The target is a DUF3823 domain-containing protein from Dysgonomonas.

Target sequence: MKKIFKYLFFITIAFTVTSCMTDIDDFDSPKETLKGTVYDKFTGKPMMTETGHMRIKLEELSWSDTPTPQYFGNKQDGTYFNSMIFKGHYRVTLENGPFVPIDPVEIDIKGTVTQDFTVEPYLHLEITDIIQNGTSATVKFKISSEVDMYQVTDAKVFVNNTSFVGNGAYISDYGRNELDLKGMTNATIYATEHSMTIDGLKSGRKFYLRAGARVADPIVKGYNYSEIKEITIP

Starting minibinder: MSEKEKLKKELKELLQQAFKEVHYFYMNTGYLLTMYKQGVLPENKGEEFIRQLEAILKDFEKQMEETVKKMEETLEKLEKV

In silico complex, binder last:
Amino acid sequence: MKKIFKYLFFITIAFTVTSCMTDIDDFDSPKETLKGTVYDKFTGKPMMTETGHMRIKLEELSWSDTPTPQYFGNKQDGTYFNSMIFKGHYRVTLENGPFVPIDPVEIDIKGTVTQDFTVEPYLHLEITDIIQNGTSATVKFKISSEVDMYQVTDAKVFVNNTSFVGNGAYISDYGRNELDLKGMTNATIYATEHSMTIDGLKSGRKFYLRAGARVADPIVKGYNYSEIKEITIP
Amino acid sequence: MSEKEKLKKELKELLQQAFKEVHYFYMNTGYLLTMYKQGVLPENKGEEFIRQLEAILKDFEKQMEETVKKMEETLEKLEKV
Repeated sequence: MKKIFKYLFFITIAFTVTSCMTDIDDFDSPKETLKGTVYDKFTGKPMMTETGHMRIKLEELSWSDTPTPQYFGNKQDGTYFNSMIFKGHYRVTLENGPFVPIDPVEIDIKGTVTQDFTVEPYLHLEITDIIQNGTSATVKFKISSEVDMYQVTDAKVFVNNTSFVGNGAYISDYGRNELDLKGMTNATIYATEHSMTIDGLKSGRKFYLRAGARVADPIVKGYNYSEIKEITIP
Repeated sequence: MSEKEKLKKELKELLQQAFKEVHYFYMNTGYLLTMYKQGVLPENKGEEFIRQLEAILKDFEKQMEETVKKMEETLEKLEKV
């Protein structure tokens, strides 16, 4: 509290001194845009993800040798967008998603800039069947990997009443248990059709379902996801 | 360029630096909150959230303290010109 008052005091005096004596047009504002799509290398399509599950790290190299990084996240559709960036030369890193780490890129950001990324997700999931029985649904799914980098640890089916579905957006009443996969080899996991039953779905309603699975990454705890499936409970 | 004009230019650059430091603090705090709400932090979410917030605050206080100290020094020089 006391430190913030000190900062405001000196900033105010400095602004007053400069405003009385110079043109205010000399200050930069954060009005530039960076946007793009994160592609899955193996499908050629946007990565199956959820809002905020990976991040873009910006380091303004034109300003500092040791820049304070700025972070922002992705949208569920695999795109990202930030319109509050200072113009400059940047090192841009896509990180913290459930994919093999990739190298940063260096770009100039002035106006609107598009920068796409291509990643190798740790896992791919496919919902193979949904078997409805009254107010219950049994979800069958398969897990695969092109990279087989880490032990698969667990899987879960997420349920929501909107098309935004994942670990940050699900109805907890409809699927509280995870599949613990740590006791299986990856080869067995990939050969198995996994199953999870969701009970107590309300009649006459639409639900959005998604399968997810994780690997034993020491840092990243995010899920790789299937496509979203829609069902209606009569 | 006179000494007075050099000091005023330096002061404007320090104001720009302070603005960027506040902006980066705001954006990084907002991003951390998003990570917490989306459940993407490690299983000890509360402890990890606090740890990362403290790191963001510490970095901000360090950067702002340095910037304000330079402003104070520049203002003292300007007073003598």

All structures and binding outcomes here were computed, not measured.

## Mutant 1

The first changes were Q16K, E72M and L75M. Binder Q16 had hydrogen-bonded to the backbone of target D28, while E72 lay against target F10 and L75 against target I13 and V17.

Together they were a predicted loss for binding. M72 kept its contact, but K16 gave up the hydrogen bond and M75 only grazed target I13, either of which could have contributed.

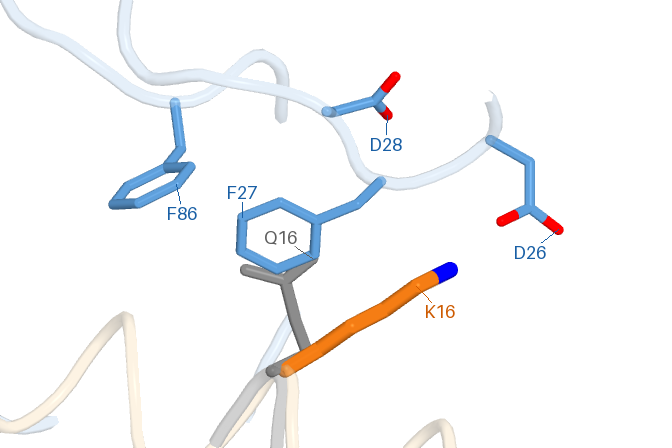
Q16K near target D26, F27 and D28, with the old side chain gray, the new one orange and target residues blue. Here and below, any dashes link polar atoms that lie close in one sampled model; a bond that most other predictions lack is treated as absent in the text.

## Mutant 2

Next came K20Y, N28K and Y31K. Binder K20 had formed a salt bridge with target E60, N28 had hydrogen-bonded to the backbone of target P69 and Y71, and Y31 had rested on target R55 and Y71–G73.

The predicted consequence was a large loss. No reliable pose emerged, so the cause could not be traced.

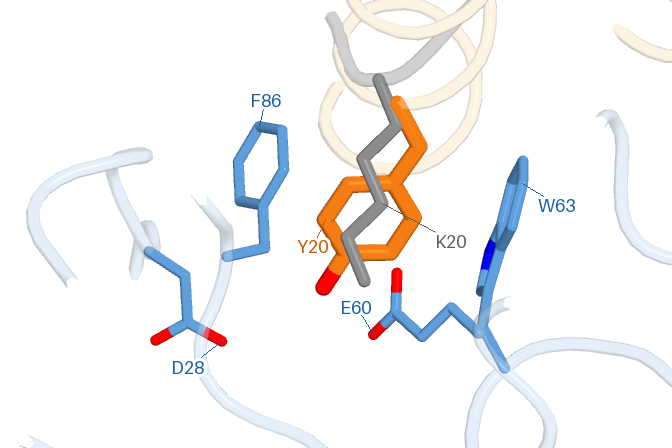
K20Y, overlaid on the earlier pose, near target E60, W63 and F86.

## Mutant 3

This mutant combined V22I, Q38N and D59E. Only binder Q38 had made steady contact, with target T51.

The sequence was predicted to bind more tightly and became the current lead. N38 hydrogen-bonded to the backbone of target T51, perhaps because its shorter amide fitted better. I22 and E59 brushed the target, and binder Q17 gained a hydrogen bond to target W63.

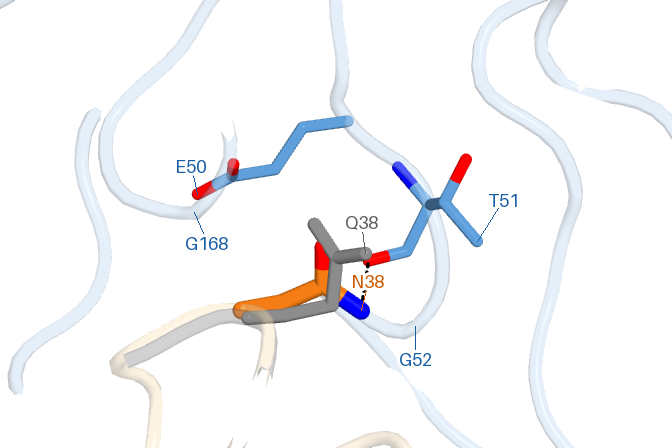
Q38N near target T51 and G52.

## Mutant 4

K20Q, E61I and V68L followed. Besides its salt bridge, binder K20 had lain against target W63 and F86. E61 had skimmed target K3 and Y7, and V68 had touched target Y7 and F10.

The modelled complex showed greatly impaired binding. I61 made no steady contact and L68 additionally reached target I11. Q20 hydrogen-bonded to target W63, but its neutral amide could not replace the charge pairing with target E60, a likely cost.

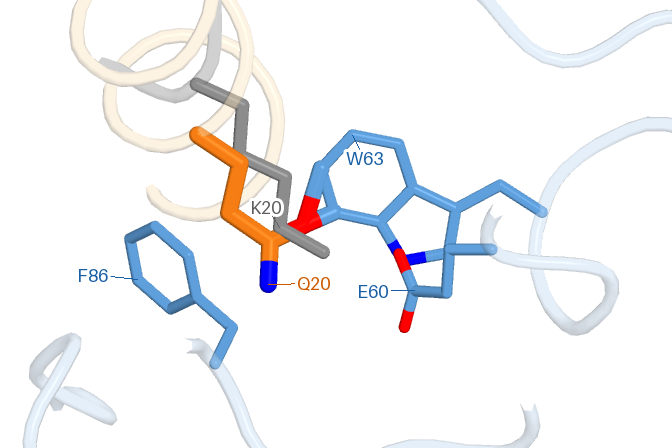
Q20 replacing K20 near target E60, W63 and F86.

## Mutant 5

The changes were E59V, M64L and L78Q. Binder M64 had leaned on target Y7, while E59 and L78 had only grazed target T68 and V17, respectively.

Affinity was expected to stay about the same, and the current lead was kept. L64 covered target Y7 and L8, V59 lost contact, and Q78 brushed target M21. Exchanging hydrophobic side chains and altering marginal contacts apparently cost little overall.

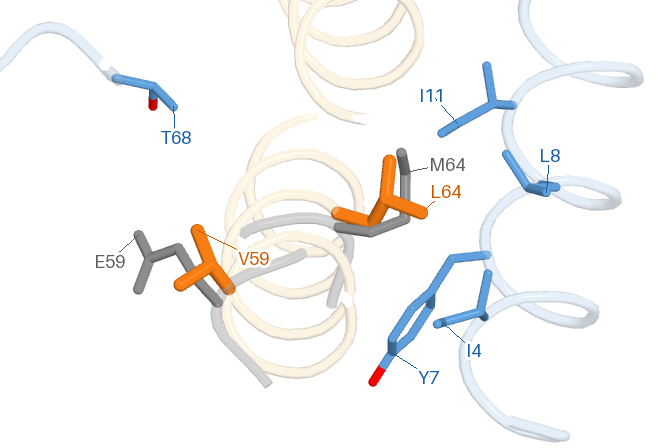
M64L and E59V near target Y7, L8 and T68.

## Mutant 6

This mutant carried L15F, K20A and E72M. Binder L15 had nestled among target I11, A14, F15 and F27. K20 had paired with target E60, and E72 had touched target F10.

These changes were a large predicted loss for binding. F15 and M72 in the binder kept the same neighbors, whereas A20 lacked the salt bridge. That again implicated the lysine, although the bulkier phenylalanine may also have mattered.

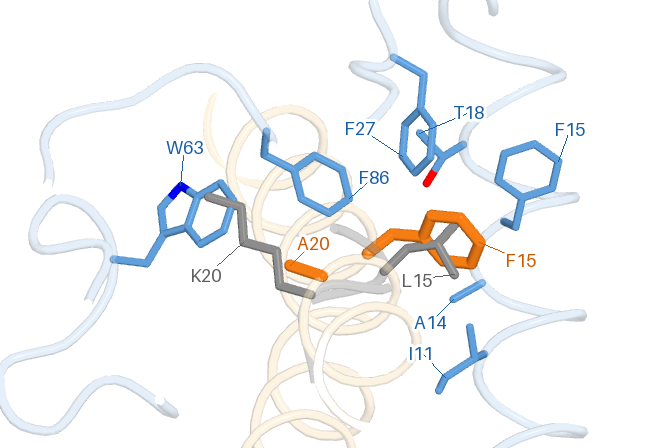
L15F and K20A near target I11, F15, F27, W63 and F86.

## Mutant 7

Q16R, Y31K and E59D were tried together. Binder Q16 had contacted target F27, D28 and W63, Y31 had covered target R55 and Y71–G73, and E59 had skimmed target T68.

The computed result was a large loss, with no dependable pose. As in mutant 2, lysine replaced a ring beside target R55, so lost packing and charge repulsion were plausible causes.

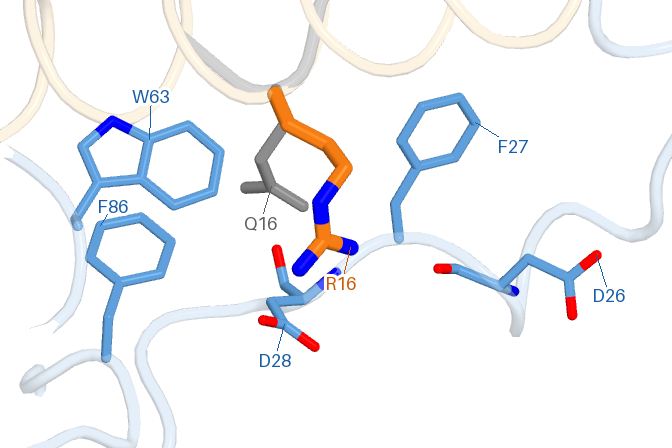
Q16R, overlaid on the earlier pose, near target F27, D28 and W63.

## Mutant 8

Next were K8M, Y31R and M71I. Binder K8 had touched target M21, Y31 the patch around target F72, and M71 target F10 and I11.

This sequence was predicted to bind more loosely. M8 kept its contact, but I71 lost target I11. R31 hydrogen-bonded to the backbone of target G52 yet left target R55 and G73, suggesting that a ring covered this surface better.

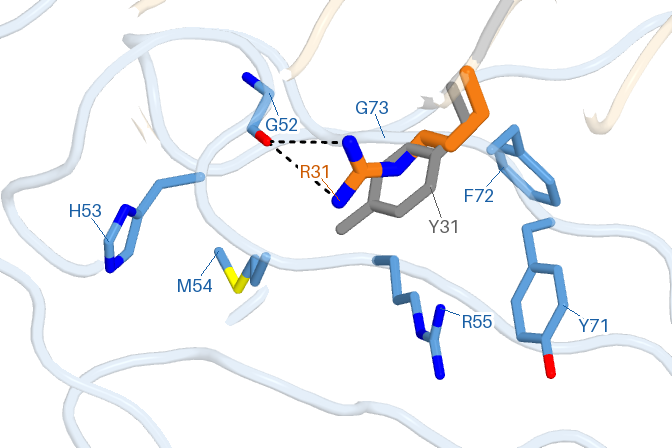
Y31R near target G52, R55, Y71 and F72.

## Mutant 9

This mutant paired Q17E with M64Y. Binder Q17 had hydrogen-bonded to target W63, and M64 had rested on target Y7.

Modelled binding was severely impaired, and no trustworthy pose was found. Added negative charge near the target's acidic residues, or crowding by the new ring, might have been responsible.

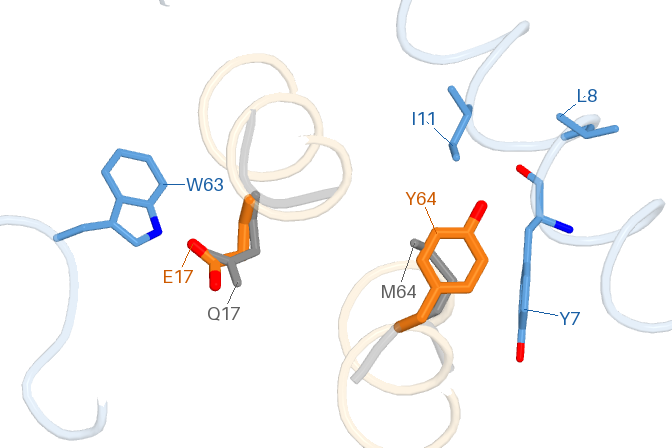
M64Y and Q17E, overlaid on the earlier pose, near target Y7 and W63.

## Mutant 10

I22Y and H23Y came next. Binder I22 had grazed target I11. H23 had sat among target P30, M84 and F86, hydrogen-bonding to the M84 backbone.

The pair was expected to lower affinity. Y22 made no steady contact. Y23 kept the hydrogen bond but lost the packing against target M84, so the larger ring may have fitted less well.

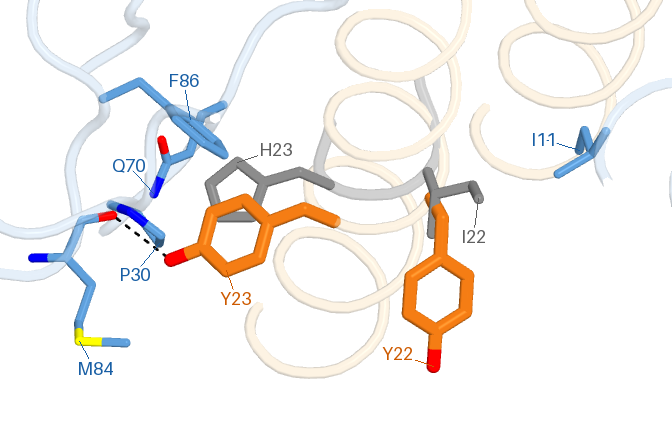
H23Y and I22Y near target I11, P30, M84 and F86.

## Mutant 11

The changes were Q16R, H23Y and K45N. Binder Q16 and H23 had hydrogen-bonded to the backbone of target D28 and M84, respectively, while K45 had no steady contact.

They were a predicted loss for binding. R16 shifted its hydrogen bond to the backbone of target D26, and Y23 again lost packing against target M84. Both H23Y mutants also lost binder Q17's bond to target W63, hinting at a wider disturbance.

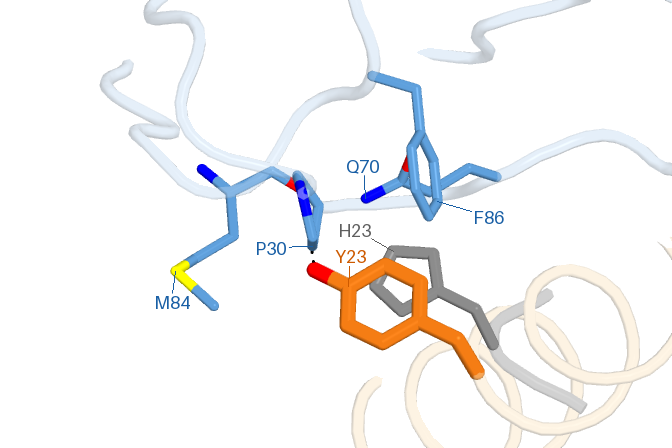
H23Y near target P30, Q70, M84 and F86.

## Mutant 12

This mutant combined F19D and K20E. Binder F19 had lain against target F27, and K20 had paired with target E60.

The predicted effect was a large loss, and the binder could not be placed with confidence. One carboxylate replaced a hydrophobic contact and another would have faced target E60, so both changes were chemically suspect.

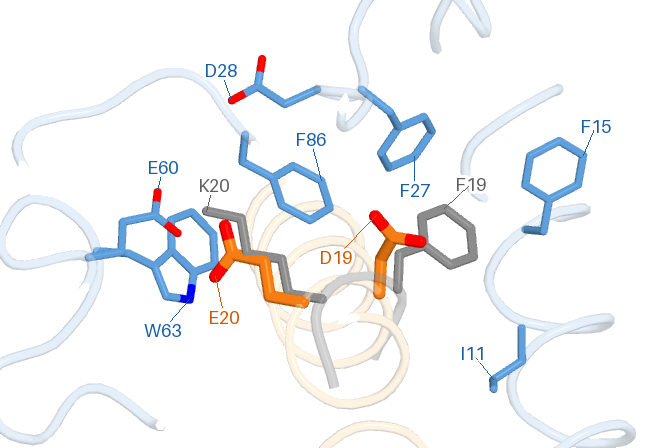
K20E and F19D, overlaid on the earlier pose, near target F27, E60 and F86.

## Mutant 13

Y24I and V40L followed. Binder Y24 had hydrogen-bonded to target E60 and touched target T68, Q70 and F86. V40 had contacted target H53.

The sequence was predicted to bind more tightly and became the current lead. I24 kept only target T68 and Q70, while L40 and binder Y31 both gained packing against target G52. Closer packing on that loop may have helped, though neither change was tested alone.

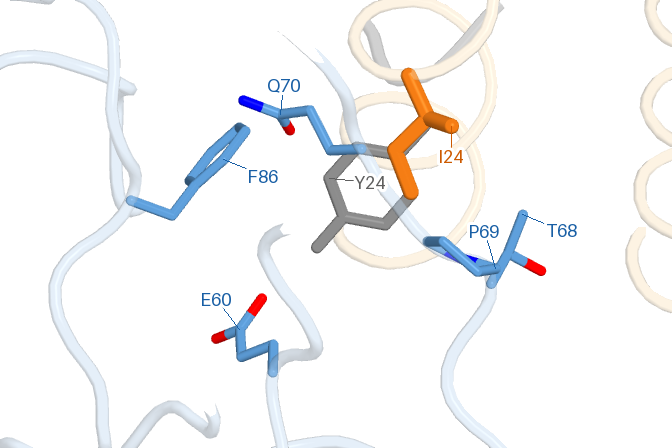
Y24I near target E60, T68, Q70 and F86.

## Mutant 14

Next came L15V, M27I and E65I. Binder L15 had packed among target I11, A14, F15 and F27, and M27 against target Q70. E65 had formed a salt bridge with target K6 and a hydrogen bond with target Y7.

The modelled complex showed impaired binding. V15 no longer reached target I11, I27 made only glancing contact, and I65 lost both polar interactions. Each could have contributed.

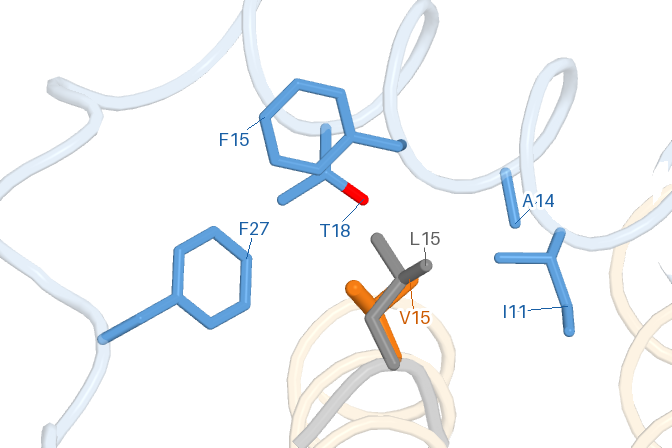
L15V near target I11, A14, F15 and F27.

## Mutant 15

This mutant carried Y31F, K37A and E65D. In the current lead, binder Y31 had hydrogen-bonded to the backbone of target G52, K37 had brushed target G168, and E65 had paired with target K6.

The changes were expected to lower affinity. A37 lost contact, and D65 paired with target K3 instead. F31 kept most of the ring's packing but lost target G52, suggesting that the tyrosine hydroxyl was useful.

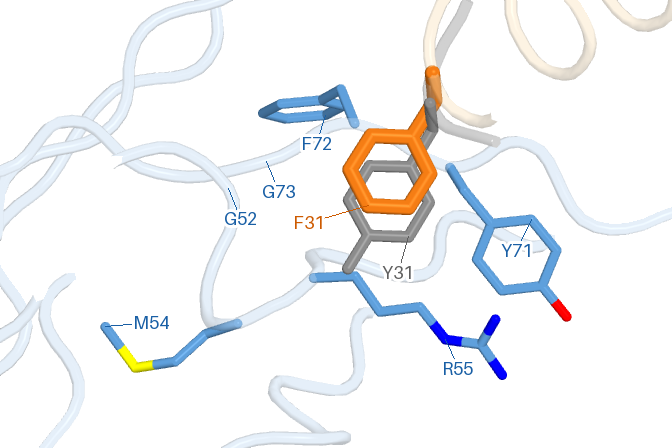
Y31F near target G52, R55, Y71 and F72.

## Mutant 16

I24Y and Y26W were tried together. Binder I24 had rested on target T68 and Q70, and Y26 had grazed target M84.

The pair was a predicted loss for binding. Y24 regained its hydrogen bond to target E60, while W26 made no steady contact. The result fitted a preference for isoleucine at position 24, but the contacts did not explain it and Y26W may have contributed.

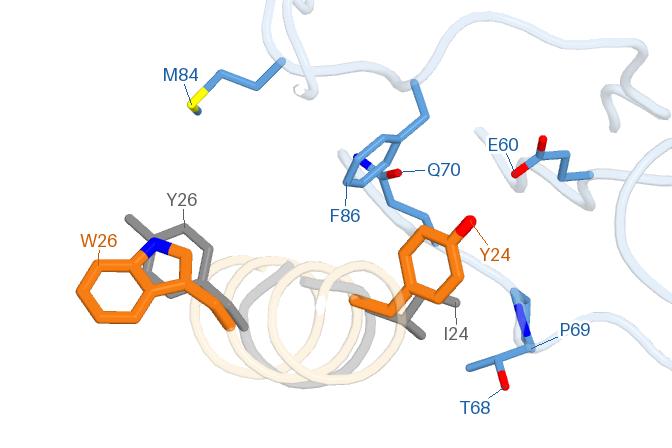
I24Y and Y26W near target E60, T68, Q70 and M84.

## Mutant 17

The changes were G39T and E59P. The backbone of binder G39 had hydrogen-bonded to target N167, and E59 to target T68.

The computed consequence was a loss for binding. Both hydrogen bonds disappeared, as did binder Y31's contact with target G52. Threonine may have restricted the loop, and proline may have distorted the second helix.

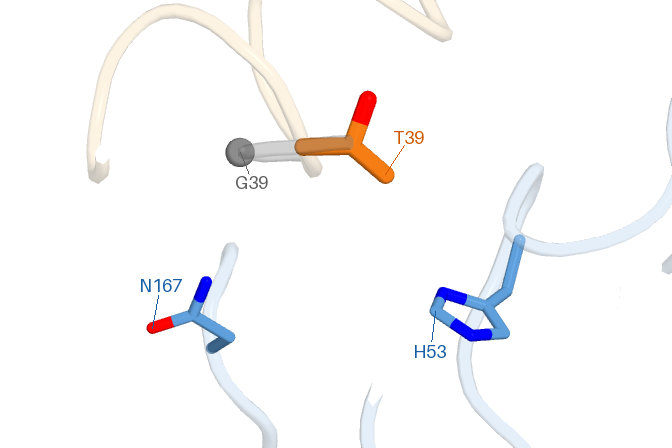
G39T near target H53 and N167.

## What the target wants

The best design was mutant 13, carrying V22I, Y24I, Q38N, V40L and D59E. It was predicted to bind far better than the starting design.

Final sequence: MSEKEKLKKELKELLQQAFKEIHIFYMNTGYLLTMYKNGLLPENKGEEFIRQLEAILKEFEKQMEETVKKMEETLEKLEKV

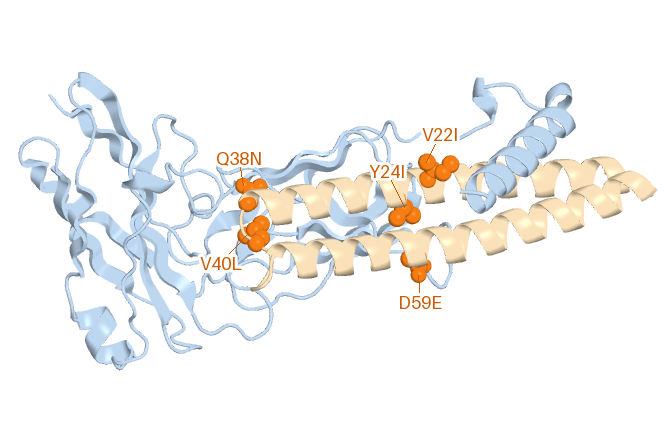
The final complex, with the target pale blue, the binder pale orange and side chains that differ from the start as orange spheres.

Because changes always came in groups, preferences at single positions remained inferences. The predictions most consistently favored lysine at binder position 20, opposite target E60, and tyrosine at 31, between target G52 and F72. They also favored glutamines at 16 and 17 and histidine at 23, along the surface formed by target D28, W63 and M84.

Against the target's N-terminal helix, the preferred design kept hydrophobic side chains at binder positions 11, 15, 64, 68, 71 and 75, with glutamate at 65 facing target K6. Isoleucine at 24 suited target T68 and Q70, while binder N38, G39 and L40 engaged the target loops around G52 and N167.

The predictions argued against removing or reversing the charge at binder position 20, placing basic residues at 16 or 31, enlarging H23, resizing L15, or putting an acid at 19 or proline at 59.